# Reshaping an antibody Fv against a PDZ domain-containing protein

The starting design is an antibody Fv that sits across several strands and adjoining loops of its target, a PDZ domain-containing protein from Pseudomonadota. All structures and binding outcomes here are computed predictions, not measurements.

Target sequence: MLRFGSPARPARPWLGMYTSEAEQRLVVSGLAKGAPADSAGVQLGDVVLEIAGERVSGLADMLRKVWRLGSAGVEIPLTVARDTDVTRLTVRSANRSDFLKKPQLQ

Starting design: VH: EVQLVESGGGLVQPGGSLRLSCAASGFTFSSYFMSWVRQAPGKGLEWVSLITSRGSDTYYADSVKGRFTISRDNSKNTLYLQMNSLRAEDTAVYYCARDLWSPGGDPNGVWGQGTLVTVSS VL: DIQMTQSPSSLSASVGDRVTITCQASQDIDKFLNWYQQKPGKAPKLLIYDATKLQTGVPSRFSGSGSGTDFTFTISSLQPEDIATYYCQQDHKTPETFGQGTKVEIK

Predicted complex (target, then binder):
């Protein structure tokens, strides 16, 4: 049996991480449970410093830098300020549609 | 070729000051976190300080907080360490290193050859 | 601070032997564990990053494994040029910390 090939465009990387901007800093304000960022150890209150070694200036800039790294499944190097320390995380991005279809996430 | 070259080490008395420089070449310096790591004679490696790619955030080991200041000038591709109130236990070879993340996800793998700081009466 | 404990502090082995060094973190550092080689008078050289990944240009006889708190570094067949001190290092969270080192010698 033959099956048709890949989609026309690869899905954008999705982290399941929500941020708000406060005093020129991008702060993690929400996490989808079990999504890539939550699973990677991102915490509420983390300040996003860099994506893959590049400073982010806001949400749109962060998303642009994430999307530039590849398609869904690409690893996203993330650097956060947490409490008084800097912490490194690697977030394995996902296809948002595939994630939301999982039964335990109804 | 990627290179880091430290300079500014020497002999200094306790309580004195010294400024180390690290000249970077062969890569986009402004894209990388940079750190200083030191090694006392016959001892292991000790991380000293970290600075973000744009210089907006700095972090220090407890042993040097309040005495050392890391900085960078991205227009000159140069990393600095200002060391004040020096103590005998600061005697070490000081390495600069490209730290944590690089563009494209490659880790830190580049170190300078080091510069010796000796703090002695 | 995250403490890194290496074992053993020194070892002596013959050319061709399998060498194993362990590193234990005082708390979970995920995979953010690096292995360095340092020869006398030289800067450290990165061999393994993210616990298991071989740095470009490093011979395949070097390998790493583990995650969380327990990590292992292996030289599958020790060569004369592998005489050095080896360090583990966590770069998960500042302050970054190193193990105390393992001196490897040839019999």

H: and L: mark the binder's heavy and light chains, and residues without a prefix belong to the target. Numbering runs sequentially along each chain.

In CDR-L3, L:His92 and L:Thr94 pair backbone to backbone with Arg88 and Val86 on a target strand, while L:Phe32 and H:Trp101 rest against Arg88. H:Phe33 covers Glu50 and Thr79, and CDR-H2 reaches Arg25, Arg55 and Asp85. Each variant is built on, and compared with, the best design so far, called the parent sequence.

## H:Ser53Asp + L:Asp91Ser

What happens when CDR-H2 gains an aspartate and CDR-L3 gives one up?

Result: Predicted binding is improved, and both replacements are carried forward. H:Asp53 trades serine's hydrogen bonds to Glu50 for a salt bridge with Arg55, despite lying near Glu50's negative charge. L:Ser91 only grazes Arg88, where aspartate forms a salt bridge, and H:Leu100 and L:Lys31 lose packing contacts. Neither replacement can be credited alone.

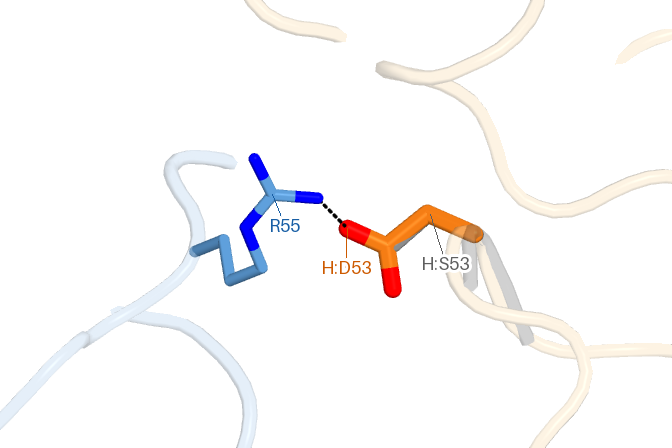
H:Ser53Asp beside Arg55, with the old binder laid onto the new pose, the old side chain gray, the new one orange and the target blue. In every panel, a dashed line is a polar contact in that particular model; the text follows the consensus of the predictions, so the two can differ.

## L:Asp50Gly

How does the design respond to glycine in CDR-L2?

Result: The variant comes out behind in the prediction. L:Asp50 forms a salt bridge with Arg88, whereas glycine makes no lasting contact, so the missing charge pair probably explains the loss.

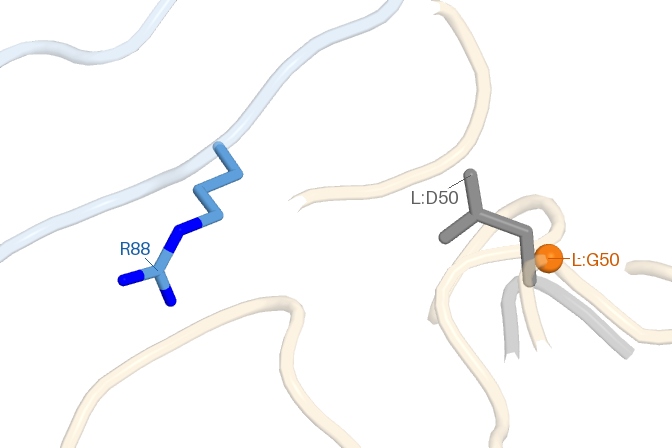
L:Asp50Gly beside target Arg88.

## H:Asp57Phe

What if an aromatic ring takes the place of a charge in CDR-H2?

Result: This replacement is expected to enhance affinity and joins the parent sequence. Aspartate's salt bridge with Arg25 gives way to a ring lying against Arg25, Val47, Leu49 and Ala81, and H:Tyr59 gains a hydrogen bond to the Asp85 backbone. Covering this largely hydrophobic patch appears to be worth more than the charge pair.

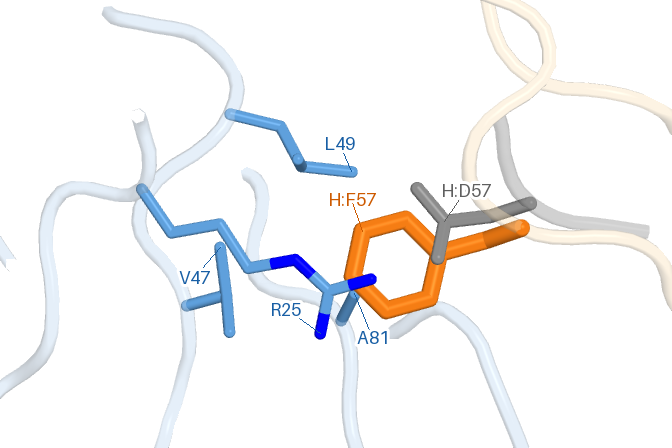
H:Asp57Phe among Arg25, Val47, Leu49 and Ala81.

## H:Tyr59Lys

How does lysine compare with tyrosine two positions further along?

Result: Predicted binding is greatly reduced. Tyrosine hydrogen-bonds to the backbones of Arg82 and Asp85 while lying across Thr84, Asp85 and Val86. Lysine offers a hydrogen bond to Thr84 and a salt bridge with Asp85, apparently poor compensation for the ring and its hydroxyl.

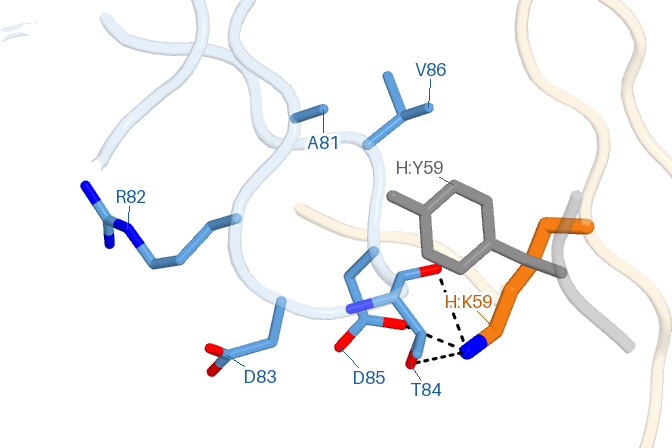
H:Tyr59Lys with the target segment from Ala81 to Val86.

## L:Thr94Trp

What does tryptophan do at this CDR-L3 position?

Result: The variant underperforms badly in silico. Threonine hydrogen-bonds to the Val86 backbone, but the tryptophan variant cannot be placed reliably on the target. Its bulk may disturb the strand pairing, though no trustworthy contacts confirm this.

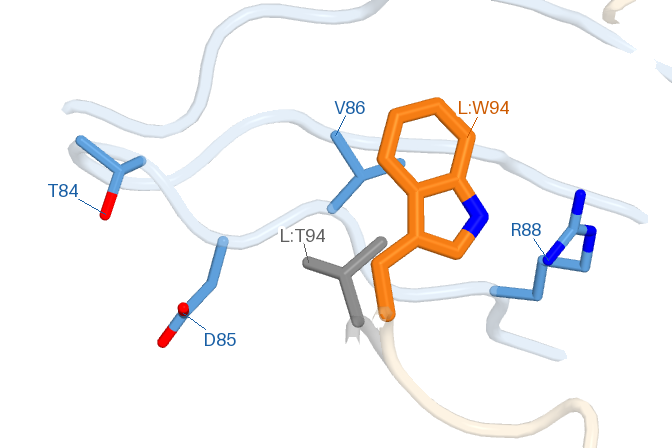
L:Thr94Trp near Thr84, Asp85, Val86 and Arg88.

## L:Lys93Phe

What follows when the neighbouring lysine becomes phenylalanine?

Result: The replacement is predicted to be very harmful. L:Lys93 leans on Asp85, although it also lies near the positive Arg82. With phenylalanine the modelled binding arrangement is uncertain, so contacts cannot explain the loss.

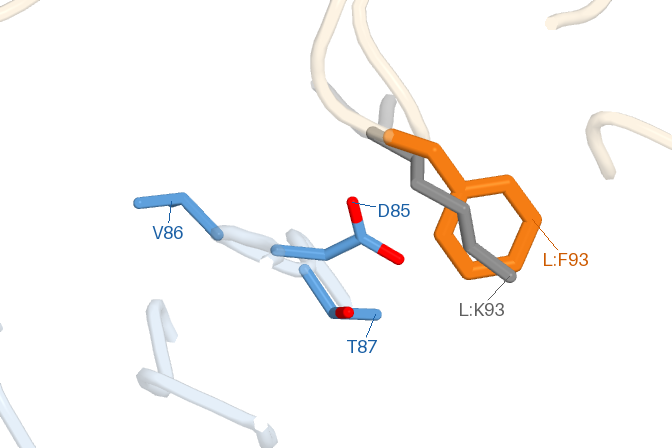
L:Lys93Phe near Asp85, Val86 and Thr87.

## H:Ser30Asp

Does a negative charge in CDR-H1 matter?

Result: Predicted binding is essentially unchanged, and the parent sequence stays. Both residues make a backbone hydrogen bond with Arg55, which presumably depends little on the side chain.

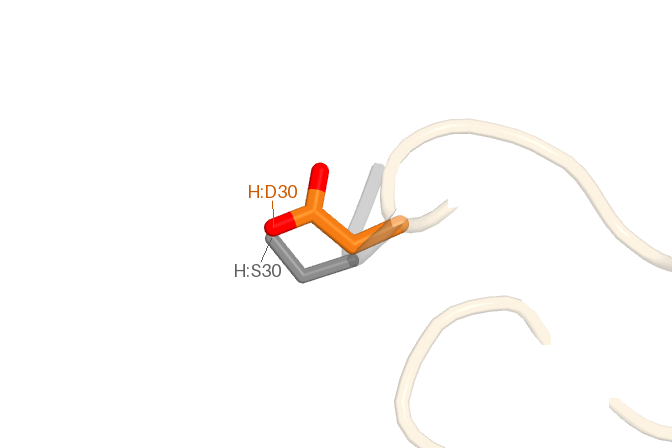
H:Ser30Asp, with no target residue close enough to draw.

## H:Ser30Arg + H:Arg54Lys

What about arginine at that position, together with lysine in CDR-H2?

Result: The pair comes out about level in the prediction and is not kept. H:Arg30 loses the bond with Arg55, and H:Asp53 no longer packs against that residue. H:Lys54, like the arginine it replaces, touches Arg55 despite their shared charge.

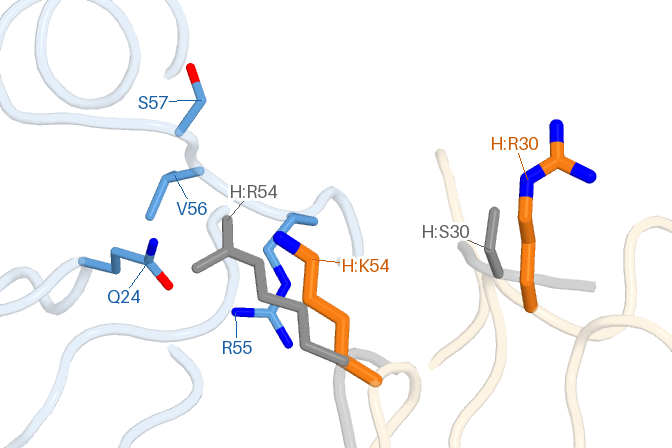
H:Ser30Arg + H:Arg54Lys with target Gln24, Arg55, Val56 and Ser57.

## H:Ser56Gly

What is the effect of trimming a CDR-H2 serine to glycine?

Result: The replacement is predicted to be harmless, but is not adopted. Either residue merely brushes Arg25, so little seems to be at stake.

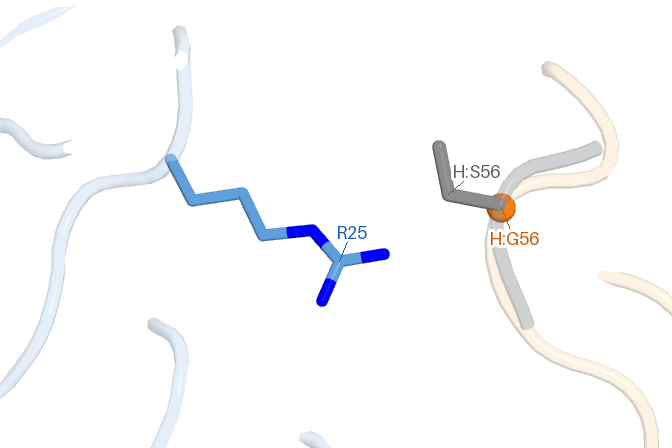
H:Ser56Gly beside Arg25.

## H:Phe57Ser

How does a small polar residue fare at heavy-chain position 57?

Result: It is expected to reduce affinity sharply. Serine keeps none of the ring's contacts with Arg25, Val47, Leu49 and Ala81. The binder shifts, and H:Tyr59 loses its bond to the Asp85 backbone. Both aspartate and serine trail phenylalanine, suggesting that this patch rewards hydrophobic bulk.

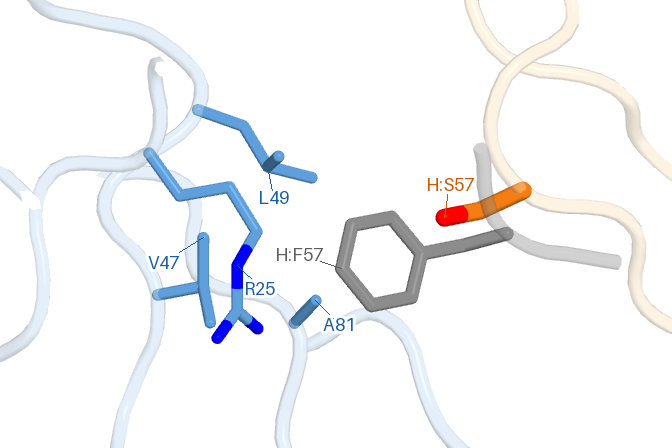
H:Phe57Ser among Arg25, Val47, Leu49 and Ala81.

## H:Arg54Lys

What does this lysine do on its own?

Result: Predicted binding is about the same, so arginine remains. Both long, positive side chains lie against Arg55 and seem interchangeable.

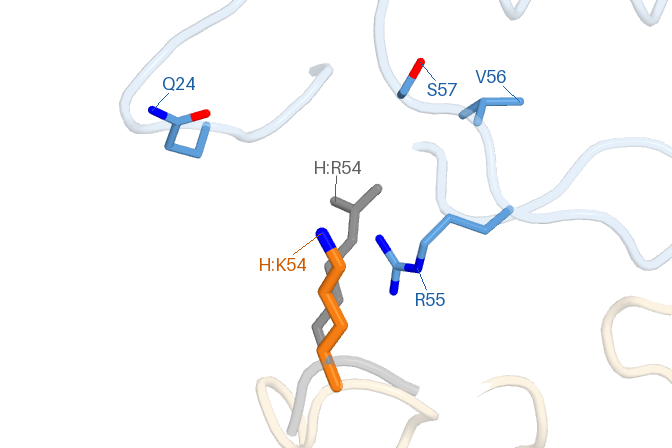
H:Arg54Lys with target Gln24, Arg55, Val56 and Ser57.

## L:Lys93Tyr

How does tyrosine, a more polar aromatic, behave at light-chain position 93?

Result: The variant falls far behind in the prediction. Lysine sits against Asp85, while tyrosine, like phenylalanine, yields no dependable pose. The position may need a flexible or positive side chain, but the cause is unresolved.

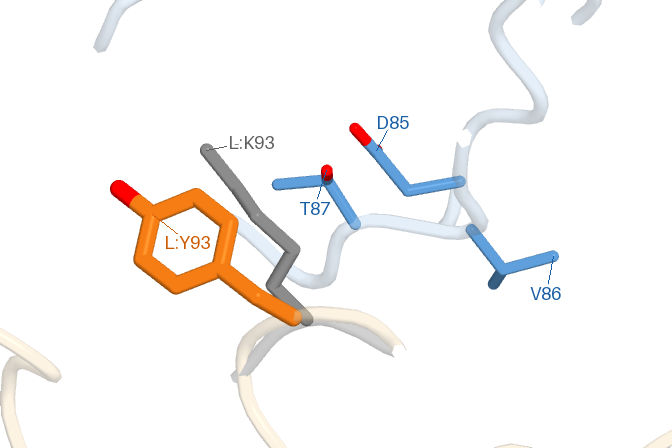
L:Lys93Tyr, laid onto the parent's pose, near Asp85, Val86 and Thr87.

## L:Phe32Trp

What changes with a larger ring in CDR-L1?

Result: The variant roughly matches the parent sequence in silico and is set aside. Phenylalanine touches Arg88 and Leu89. Tryptophan stays against Arg88 and hydrogen-bonds to its backbone but leaves Leu89, while H:Asp53 loses its packing against Arg55. The gains and losses may cancel.

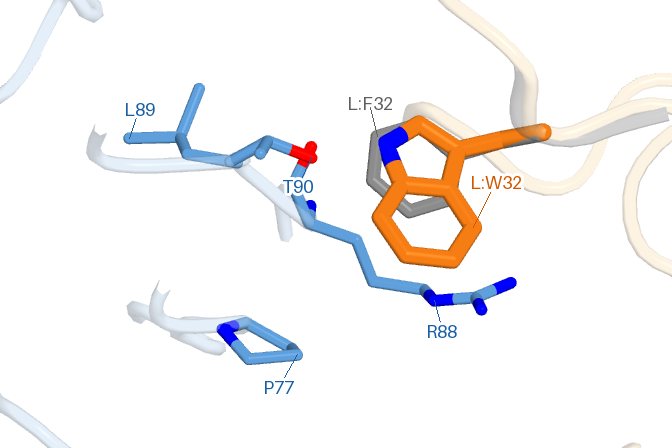
L:Phe32Trp with Pro77, Arg88, Leu89 and Thr90.

## L:Phe32Lys

And with lysine in the same place?

Result: Predicted binding is reduced. Lysine still touches Arg88 and hydrogen-bonds to Thr90, but L:Asp30 loses its own bond to Thr90. Tryptophan also leaves Leu89 without penalty, so likelier causes are the missing ring or a positive charge beside Arg88.

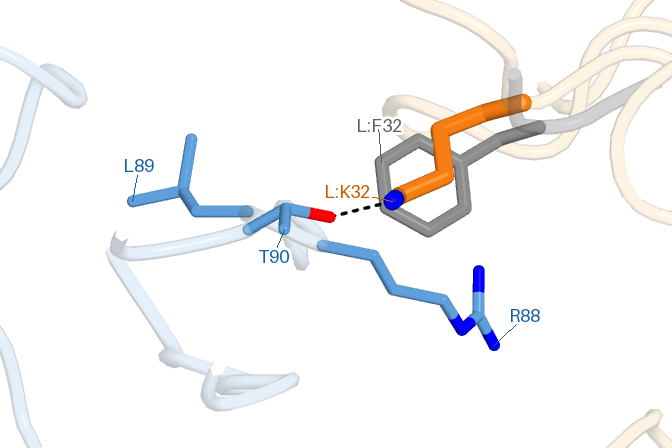
L:Phe32Lys with Arg88, Leu89 and Thr90.

## H:Pro103Ile

What happens when a CDR-H3 proline becomes isoleucine?

Result: The replacement is predicted to be neutral and is not retained. Proline has no consistent target contact, and isoleucine only skims Glu50 and Gly53. H:Asp53 again loses its packing against Arg55, with no evident cost.

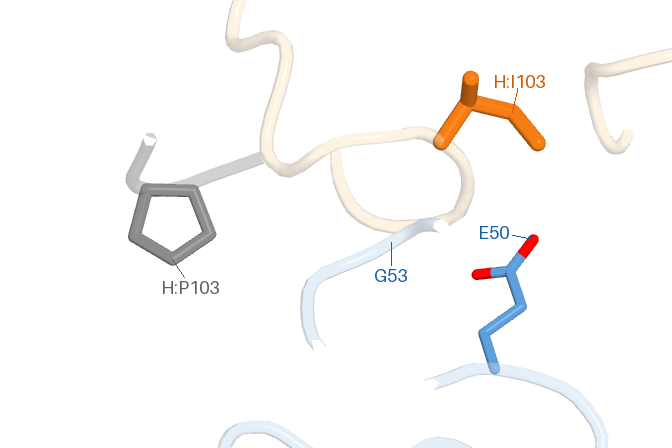
H:Pro103Ile near Glu50 and Gly53, with the old binder laid onto the new pose.

## H:Tyr59Ile

Can a branched aliphatic side chain stand in for the CDR-H2 tyrosine?

Result: The variant underperforms by a wide margin in silico. Isoleucine still meets Asp85 and Val86, but loses Thr84 and the hydrogen bonds to the Arg82 and Asp85 backbones. Lysine lacks those bonds too, which suggests that tyrosine's reach and hydroxyl matter.

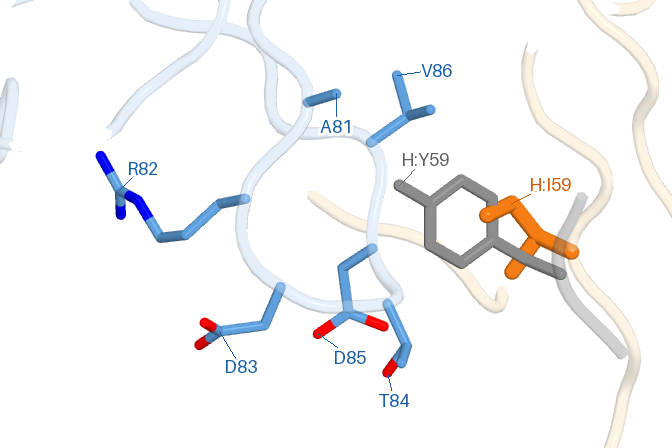
H:Tyr59Ile with the target segment from Ala81 to Val86.

## L:Phe32Tyr

Does adding a hydroxyl to the CDR-L1 ring make a difference?

Result: Predicted binding is effectively unchanged, and phenylalanine stays. Tyrosine keeps the Arg88 contact and exchanges Leu89 for a hydrogen bond to Thr90, while H:Leu50 and L:Thr94 settle against Val86. All three aromatics perform alike, pointing to the ring as the useful feature.

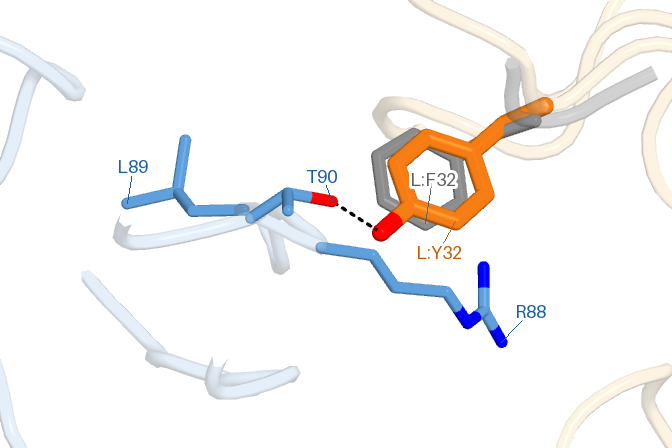
L:Phe32Tyr with Arg88, Leu89 and Thr90.

## H:Pro103Gly

What if the CDR-H3 proline becomes glycine?

Result: The variant comes out ahead in the prediction and is kept. Where proline makes no lasting contact, H:Gly103 and its neighbour H:Gly104 both hydrogen-bond backbone to backbone with Gly53. Isoleucine brings no such gain, so glycine's flexibility and small size probably matter more than simply removing proline.

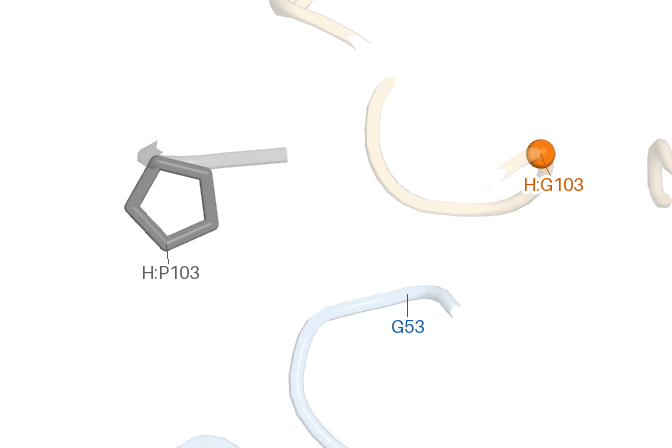
H:Pro103Gly beside Gly53, with the old binder laid onto the new pose.

## H:Ser53Asp + H:Asp57Phe + H:Pro103Gly + L:Asp91Ser

The best design overall carries these four replacements. It far outperforms the starting design in silico, and its interface is modelled with confidence.

Final design: VH: EVQLVESGGGLVQPGGSLRLSCAASGFTFSSYFMSWVRQAPGKGLEWVSLITDRGSFTYYADSVKGRFTISRDNSKNTLYLQMNSLRAEDTAVYYCARDLWSGGGDPNGVWGQGTLVTVSS VL: DIQMTQSPSSLSASVGDRVTITCQASQDIDKFLNWYQQKPGKAPKLLIYDATKLQTGVPSRFSGSGSGTDFTFTISSLQPEDIATYYCQQSHKTPETFGQGTKVEIK

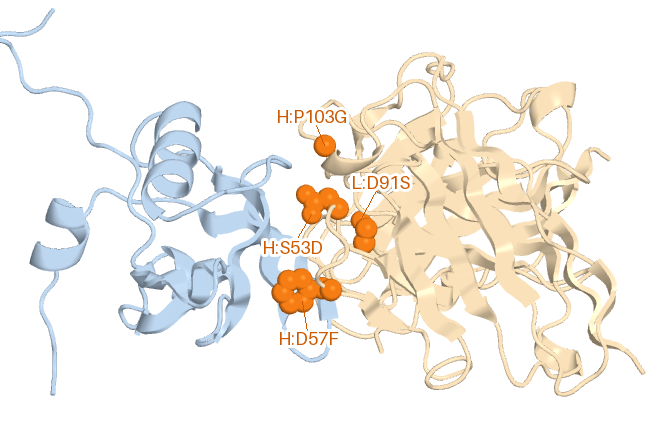
The final complex, with the target pale blue, the binder pale orange and the side chains that differ from the start as orange spheres.

## What this target wants from a binder

In the heavy chain, the predictions favor two CDR-H2 aromatics: H:Phe57 over Val47, Leu49 and Ala81, and H:Tyr59 bonded to the Arg82 and Asp85 backbones. They also favor H:Gly103, which appears to let CDR-H3 meet Gly53. H:Asp53 pairs with Arg55, though its benefit is seen only together with L:Ser91.

In the light chain, they favor keeping L:His92 and L:Thr94 paired with the target strand, with L:Lys93 between them. Arg88 appears to want aromatic and acidic partners, supplied in the final model by L:Phe32, H:Trp101, H:Asp99 and L:Glu96.

The predictions argue against aromatics in place of L:Lys93, tryptophan for L:Thr94, lysine for L:Phe32 and glycine for L:Asp50. They likewise disfavor small polar residues for H:Phe57 and lysine or isoleucine for H:Tyr59. H:Ser30, H:Arg54 and H:Ser56 tolerate the replacements tried, with no predicted gain.